Designing a minibinder against nucleoid-associated protein A2Y78_01100

The binder covers a surface formed by the two ends of this Acidobacteriota protein: an N-terminal helix lined with aliphatic side chains and glutamines, and a C-terminal tail of glycines and hydrophobic residues.

Target sequence: MNVAKLLQQAQQAQTQMQKALGELEVEGSAGGGLVRVRLNGLKDLKGVVIDAKALAGEEATLVEDLVVAAWQEASRLLEERSRELLARMGLPAGMSGLF

Starting design, a 93-residue helical minibinder: SKFSKKELKRVEKYAKKIAAKFPKYLIFVLILFLKLAKKDRKLAFDFLEEASKAKDIEELVKAAAKYDLKGASEEEIEKLLEKYREAVREMNN

This is the structural model for those sequences.
Amino acid sequence: MNVAKLLQQAQQAQTQMQKALGELEVEGSAGGGLVRVRLNGLKDLKGVVIDAKALAGEEATLVEDLVVAAWQEASRLLEERSRELLARMGLPAGMSGLF
Amino acid sequence: SKFSKKELKRVEKYAKKIAAKFPKYLIFVLILFLKLAKKDRKLAFDFLEEASKAKDIEELVKAAAKYDLKGASEEEIEKLLEKYREAVREMNN
Repeated sequence: MNVAKLLQQAQQAQTQMQKALGELEVEGSAGGGLVRVRLNGLKDLKGVVIDAKALAGEEATLVEDLVVAAWQEASRLLEERSRELLARMGLPAGMSGLF
Repeated sequence: SKFSKKELKRVEKYAKKIAAKFPKYLIFVLILFLKLAKKDRKLAFDFLEEASKAKDIEELVKAAAKYDLKGASEEEIEKLLEKYREAVREMNN
């Protein structure tokens, strides 16, 4: 067993995983599409789109609630997509949340 | 960054035990080891030793979760373990 080489391979795999996650994007929505939220696999918020015309006259709290809901859906989708991506890269089931 | 020859021998000792029981998990255990070592080298070696003593995948995942989630509550750890159990059930279907 060449441990120095294994550690080098582990470092390279970590870099590849981070790149793949950074390129993975999902979109969650709420209010039938009135609010959409995009996240990437590194949990970066990539964008928020709000249908301002359809929500004109609504209380700010409704819009805030829709953003939270869209973000929650995006987060759920991201968990599923990240798990699938990492599994294709060889990460065993149950460990996806650790990376 | 660089590990001493003594540290590399310790890593090799634990990695051999992990490879014998969990060959598919070795690379991912080492990824976590390196992540932890950037913050706290002693913590990283404590994790690796605990991982080397794991009897099954559940114990291995518990060790990984415990050290990665430093300060995590028992409730948070149990939620992570439930995700692991669900994933294993899906793999077996």

All structures and outcomes here are computed, with no affinity measured. Each variant is built on, and compared with, the best design so far, called the working design. Residues belong to the binder unless marked as the target's.

Variant 1. Leu8Val with Leu34Phe: predicted binding is greatly weakened relative to the working design. Originally, Leu8 in helix 1 rests on target Val3, and Leu34 in helix 2 fits against target Leu7, Ala10 and Gln11. The variant yields no reliable pose. A shortened side chain may lose its reach, or a rigid ring may crowd the target helix, but the pairing hides which matters.

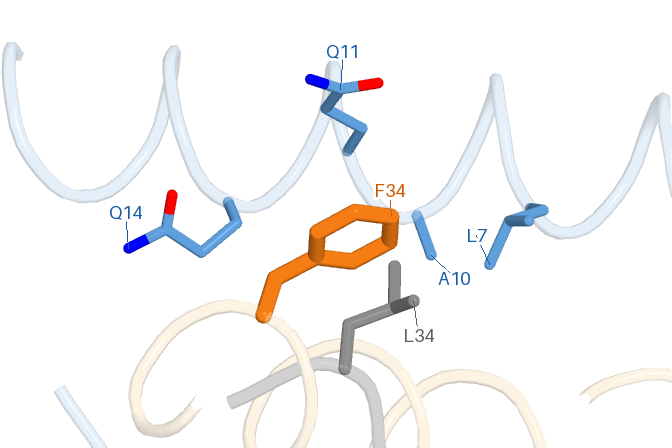
Leu34Phe beside target Leu7, Ala10, Gln11 and Gln14, with the old side chain gray, the new one orange and target residues blue. Each close-up shows one of several predicted models, with close polar atoms joined by dashes; only those that persist from model to model count as bonds in the text.

Variant 2. Lys38Tyr leaves the binder about as potent in the prediction, and is not kept. Lys38, in helix 2, only grazes target Gln11, and the tyrosine finds no lasting partner. An aromatic ring at this fringe apparently has little to bury itself against.

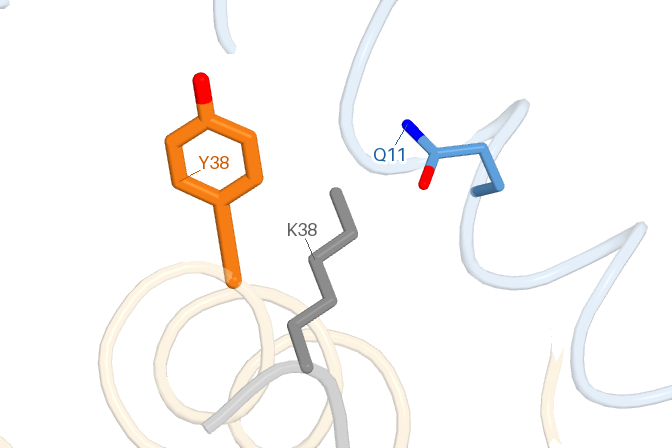
Lys38Tyr near target Gln11.

Variant 3. Engineered into the working design, Phe28Leu and Ala64Arg roughly preserve modelled binding, and are set aside. Phe28, in helix 2, lies against target Gly90, Leu91, Pro92 and Met95; leucine keeps target Leu91 and Pro92 and adds target Leu98 and Phe99. In helix 4, where alanine merely brushes target Leu98, Arg64 leans on it and hydrogen-bonds to the target's Gly97 backbone. Ile27 and Asp68 lose their contacts, so gains and losses may cancel.

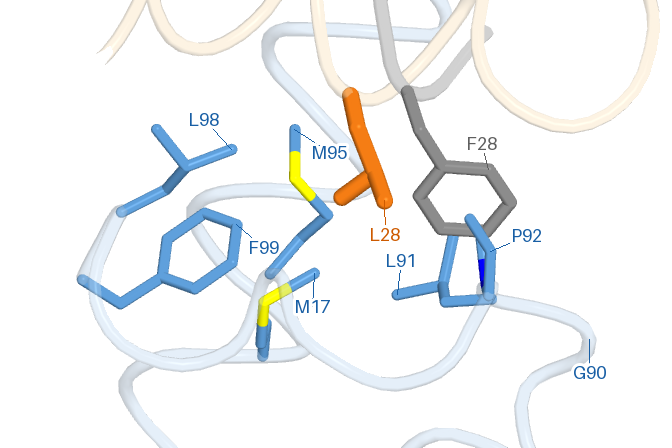
Phe28Leu among target Met17, Gly90, Leu91, Pro92, Met95, Leu98 and Phe99.

Variant 4. Ala15Val with Phe28Tyr: computed binding is weakened. Position 15, in helix 1, touches target Met1 either way. Tyr28 keeps target Leu91, Pro92 and Met95 but loses target Gly90, while Leu8 parts from target Val3 and Asp68 from target Leu98. A hydroxyl may be unwelcome in this nonpolar patch, though the bulkier valine could equally be responsible.

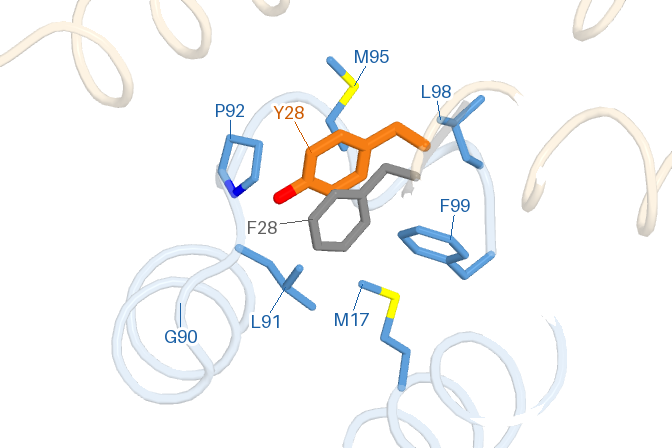
Tyr28 replacing phenylalanine near target Leu91, Pro92 and Met95.

Variant 5. Leu26Trp and Ala87Asn render the binder far less potent in the model. Leu26, in helix 2, skims target Met1 and Leu6, and Ala87, in helix 5, skims target Gly94. After the edits, the complex cannot be placed with confidence. Both side chains grow, so a light contact may signal little spare room at one or both sites.

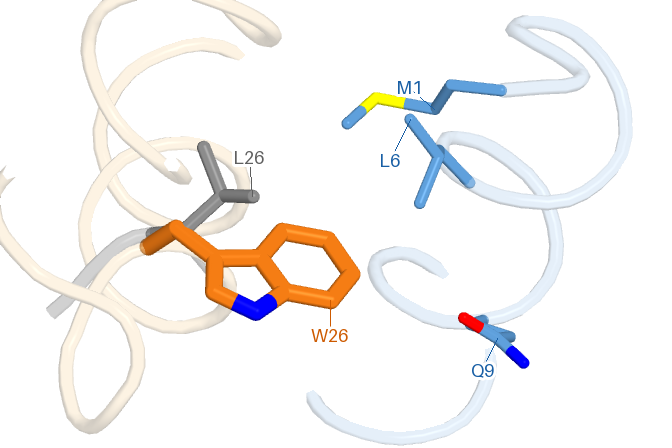
Leu26Trp beside target Met1, Leu6 and Gln9.

Variant 6. Introduced alone, Val61Thr loosens predicted binding. Val61, in helix 4, sits just within reach of target Gly94 and Met95. Threonine settles against target Gly94, but the pose shifts: despite new contacts elsewhere, Phe28 loses target Gly90 and Pro92, and Lys35 loses its hydrogen bond to the target's Leu98 backbone. Since the two side chains are nearly the same shape, the added polarity is the likely cost.

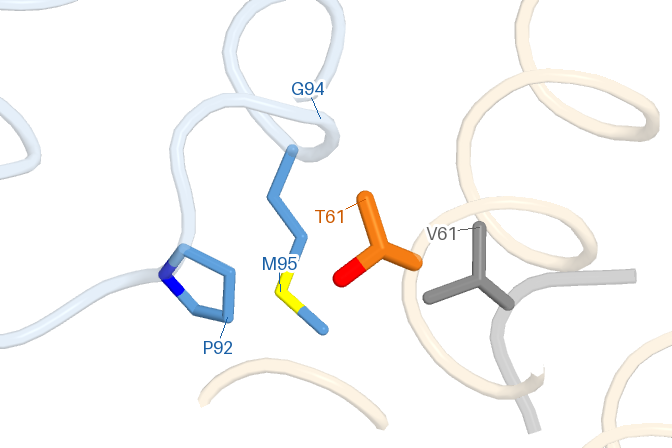
Val61Thr near target Pro92, Gly94 and Met95.

Variant 7. Glu12Ser with Ile31Arg: modelled binding is sharply weakened. Glu12, in helix 1, contacts target Val3. Ile31, in helix 2, bridges the target's two ends, touching its Ala10, Ala13, Gln14 and Phe99. No dependable pose emerges for the variant. Burying a charge in that largely nonpolar junction is a plausible cause, although the serine is not tested separately.

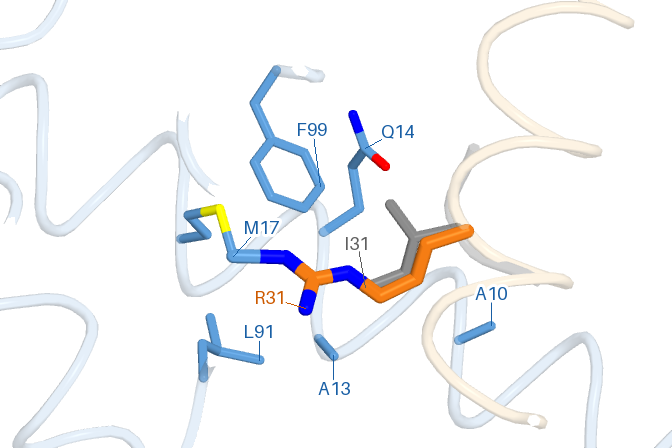
Ile31Arg among target Ala10, Ala13, Gln14, Met17, Leu91 and Phe99.

Variant 8. Phe28Val and Val61Lys make the binder less potent by prediction. Val28 retains target Leu91, Pro92 and Met95 but not target Gly90, and Lys61 meets target Gly94. The pose moves, and Asp68 leaves target Leu98. Valine may underfill the patch, but lysine, like threonine before it, also brings polarity to position 61.

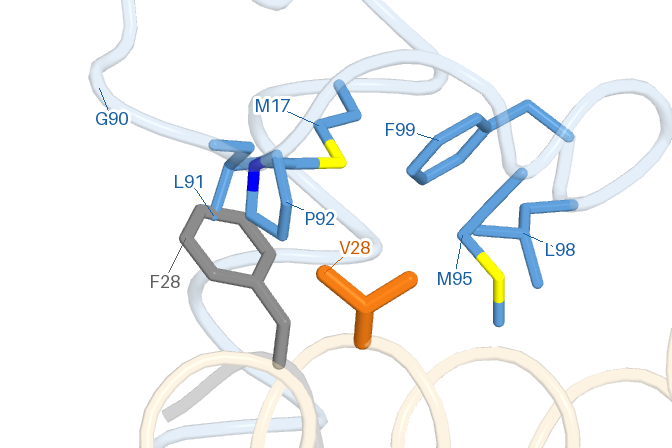
Phe28Val facing target Leu91, Pro92, Met95 and their neighbors.

Variant 9. Built into the working design, Lys16Glu and Leu80Phe tighten predicted binding, and both are carried forward. Position 16, in helix 1, touches target Met1 before and after the charge reversal. Leu80, in helix 5, has no regular target contact, whereas phenylalanine reaches target Gly97 and Leu98. The gain could come from that added packing or from glutamate's attraction to the target's positively charged amino terminus.

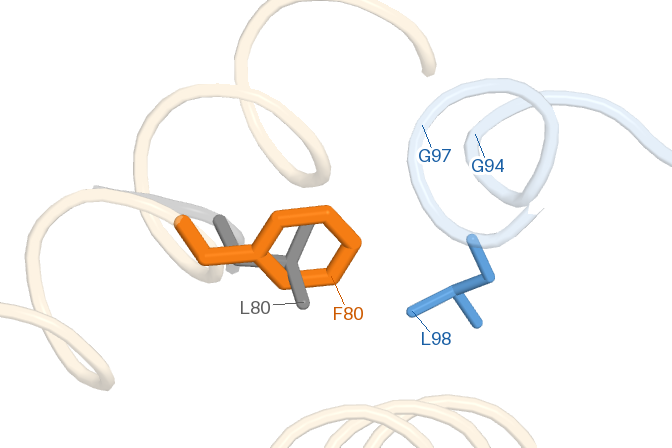
Leu80Phe near target Gly94, Gly97 and Leu98.

Variant 10. Asp68Gln with Ile77Leu: computed binding is improved, and both edits join the working design. Position 68, in helix 4, lies against target Leu98 as either residue, while position 77, in helix 5, stays clear of the target. A neutral amide may suit the uncharged tail better than a carboxylate, though leucine could help indirectly through the binder's own fold.

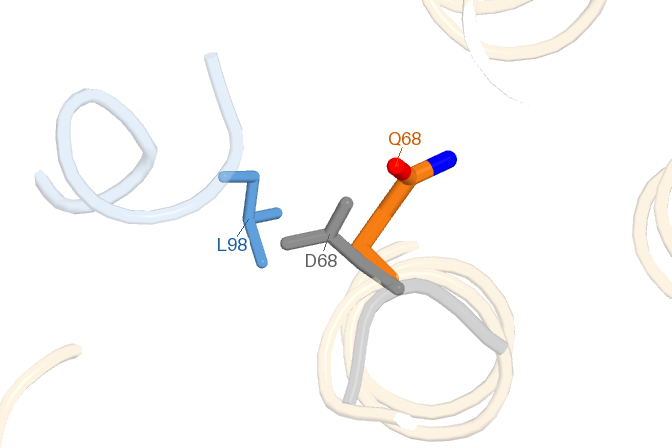
Asp68Gln against target Leu98.

Variant 11. Phe80Leu renders the binder more potent in the prediction, and the restored leucine is kept. In the working design Phe80 rests on target Leu98; Leu80 touches target Gly97 instead. Phe28 and Ile31 now both reach target Leu98, and Phe28 adds target Met95, while Tyr25 leaves the tail and Phe28 loses target Gly90. The smaller side chain seems to let the tail settle against helix 2. This hints that Glu16 drives the gain in variant 9, although the background has changed since.

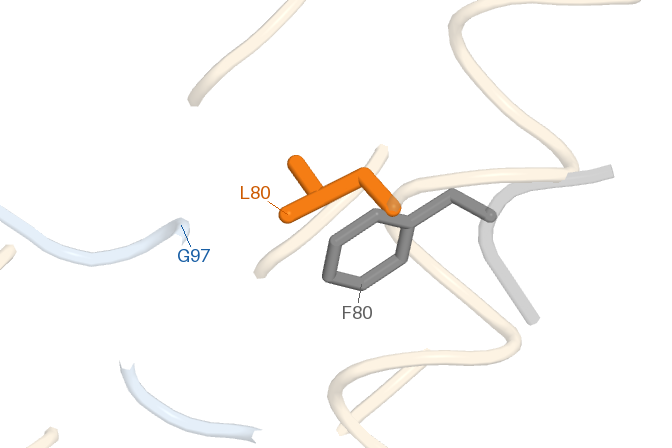
Phe80Leu near target Gly97, with the old binder laid onto the new pose.

Variant 12. Added to the working design, Ile27Arg and Phe33Leu loosen modelled binding. Both sit in helix 2. Ile27 lies against target Gln9 and Ala10, where arginine makes no stable contact. Phe33 covers target Leu7, which leucine hardly reaches. Phe28 also loses target Leu91, and Tyr84 loses target Met95. Each edit gives up packing on the target helix, so either could contribute.

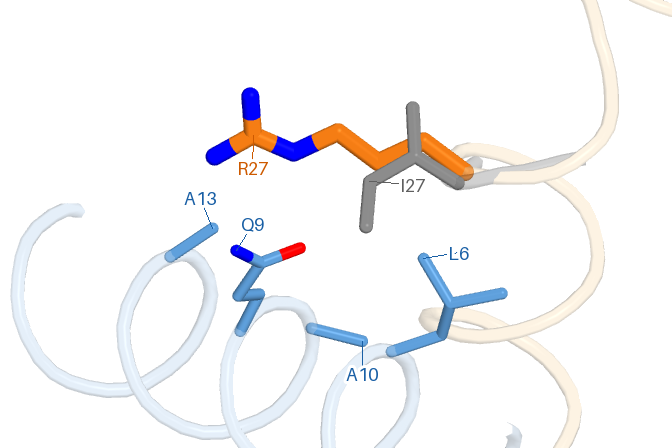
Ile27Arg beside target Leu6, Gln9, Ala10 and Ala13.

Variant 13. Ile27Ala: predicted binding is weakened. Alanine falls short of target Gln9 and Ala10, and Phe28 and Tyr84 lose the same partners as in variant 12. A new hydrogen bond from Lys38 to target Gln14 does not compensate. This isolated edit suggests that position 27 needs nonpolar bulk, which neither alanine nor arginine supplies in the right place.

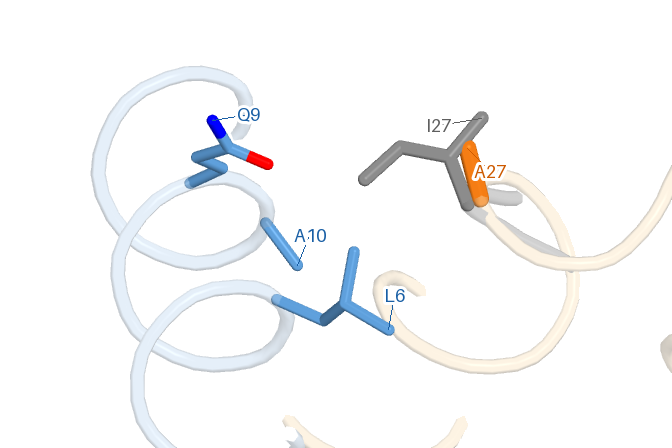
Ile27Ala near target Leu6, Gln9 and Ala10.

Variant 14. Glu90Asn leaves the binder less potent in the model. Glu90, in helix 5, lies along target Pro92 and Ala93 and hydrogen-bonds to the backbone of target Ala93 and Gly94. Asparagine only brushes target Ala93. Leu80 loses target Gly97, and Lys35 switches its backbone bond from target Leu98 to Gly97. Glutamate's reach and charge probably suit the exposed backbone amides where the tail begins a short helix.

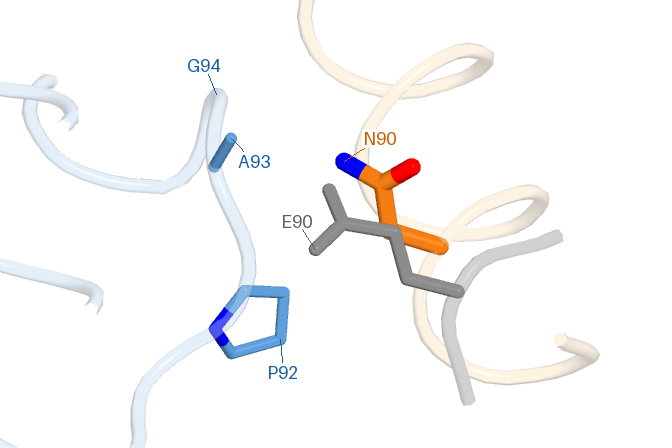
Glu90Asn beside target Pro92, Ala93 and Gly94.

Variant 15. Placed in the working design, Glu16Leu and Tyr84Leu greatly loosen computed binding. Leu16 still touches target Met1, but Leu84, in helix 5, gives up the tyrosine's contact with target Met95. The pose shifts, with Tyr25 returning to the tail and Phe28, Ile31 and Leu32 all losing target Leu98. Removing the ring may unseat the tail, though the lost charge at position 16 may also count.

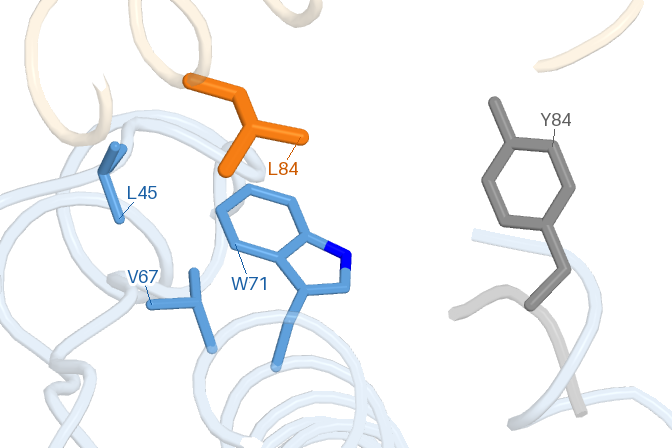
Tyr84Leu with target Leu45, Val67 and Trp71, the old binder laid onto the new pose.

Variant 16. Ile31Tyr with Phe33Met: predicted binding is greatly weakened. Ile31 now sits among target Ala10, Leu98 and Phe99; tyrosine keeps only the last of these and picks up target Gln14. Met33 scarcely reaches target Leu7. Ile27 comes off the target helix, and Gln68 loses a hydrogen bond it has by now formed to the target's Gly97 backbone. Like arginine, tyrosine may be too large and polar for position 31, but neither is tested alone.

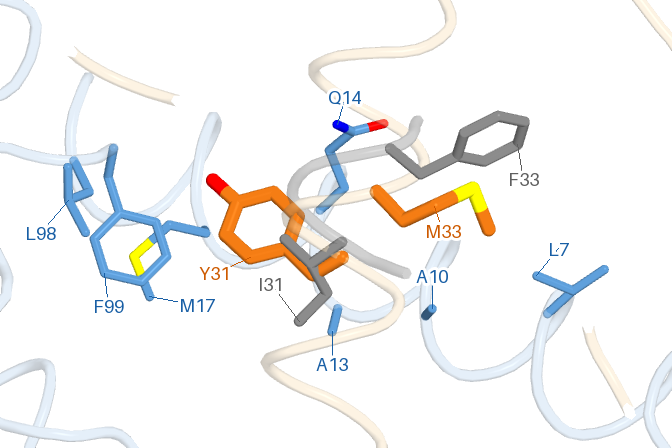
Ile31Tyr and Phe33Met with target Leu7, Ala10, Ala13, Gln14, Met17, Leu98 and Phe99.

Variant 17. Gln68Lys renders the binder far less potent by prediction. Glutamine hydrogen-bonds to the backbone of target Gly97, whereas lysine bonds to that of target Leu98 and lies against the residue. Phe28 and Ile31 lose target Leu98, and Phe28 slides from target Met95 toward Gly90 and Pro92. Lysine seems to draw the tail away from its hydrophobic seat. Together with variant 10, this suggests a neutral amide serves better here than either charge.

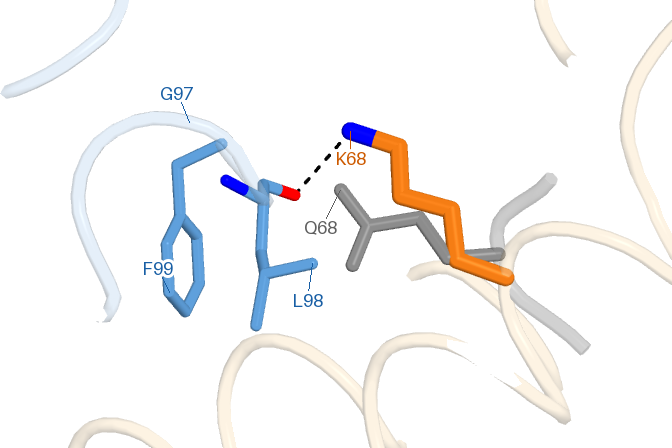
Gln68Lys near target Gly97, Leu98 and Phe99.

Variant 18. Engineered into the working design, Lys2Ile and Val61Leu loosen modelled binding. Neither position 2, in the opening loop, nor position 61 holds a consistent target contact before or after. Elsewhere, Leu8 loses target Val3, Leu80 loses target Gly97, and hydrogen bonds rearrange around target Gln14 and the tail. Direct contacts do not explain the result; an effect on the binder's own packing is possible.

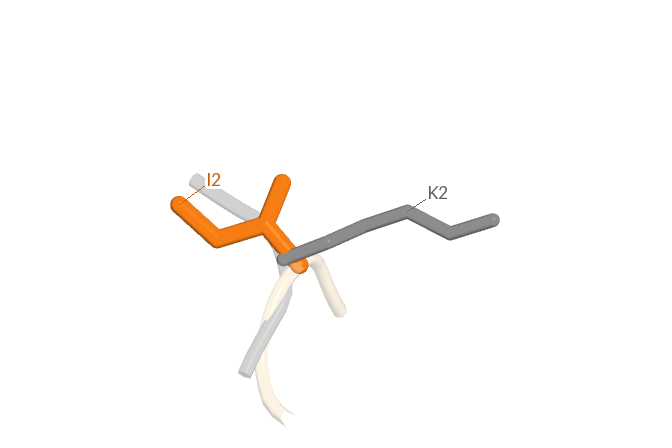
Lys2Ile, with no target residue close enough to be drawn.

The best design overall is variant 11, which differs from the start by Lys16Glu, Asp68Gln and Ile77Leu. Its predicted binding is far better than the starting design's, and its interface is modelled with confidence.

Final design: SKFSKKELKRVEKYAEKIAAKFPKYLIFVLILFLKLAKKDRKLAFDFLEEASKAKDIEELVKAAAKYQLKGASEEELEKLLEKYREAVREMNN

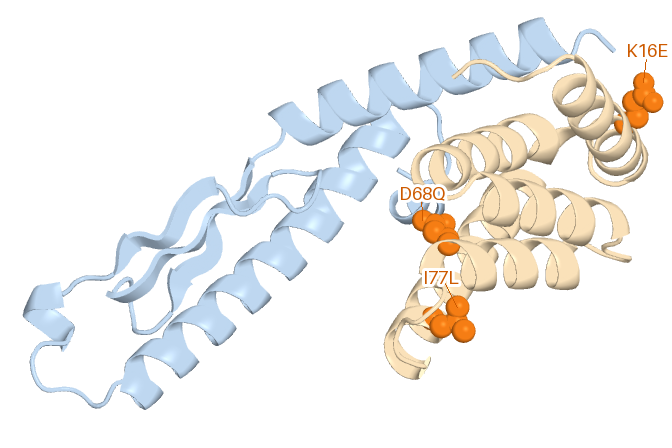
The final complex, with the target pale blue, the binder pale orange and side chains that differ from the start as orange spheres.

The predictions favor a binder that holds both ends of this target with well-fitted nonpolar side chains. Along the target's N-terminal helix, Phe3, Leu8, Val11, Leu30, Phe33 and Leu34 cover target Val3, Leu6 and Leu7, with Glu16 beside target Met1. Position 27 needs isoleucine-like bulk against target Gln9 and Ala10, and Ile31 links that helix to the tail. At the tail, the models favor Phe28, Ile31 and Leu32 gathered around target Leu98, Tyr84 against target Met95, and leucine over phenylalanine at position 80. Polar groups hold the tail's backbone: Lys35 at target Leu98 and Phe99, neutral Gln68 at target Gly97, and Glu90 at target Ala93 and Gly94. Lys83 and Glu86 form salt bridges with target Glu79 and Arg83, although no variant tests them.

On single-edit evidence, the predictions advise against trimming position 27, threonine at 61, lysine at 68 and asparagine at 90. Paired edits also warn, less firmly, against large polar residues at 31, removing the rings at 33 or 84, and enlarging 26, 34 or 87.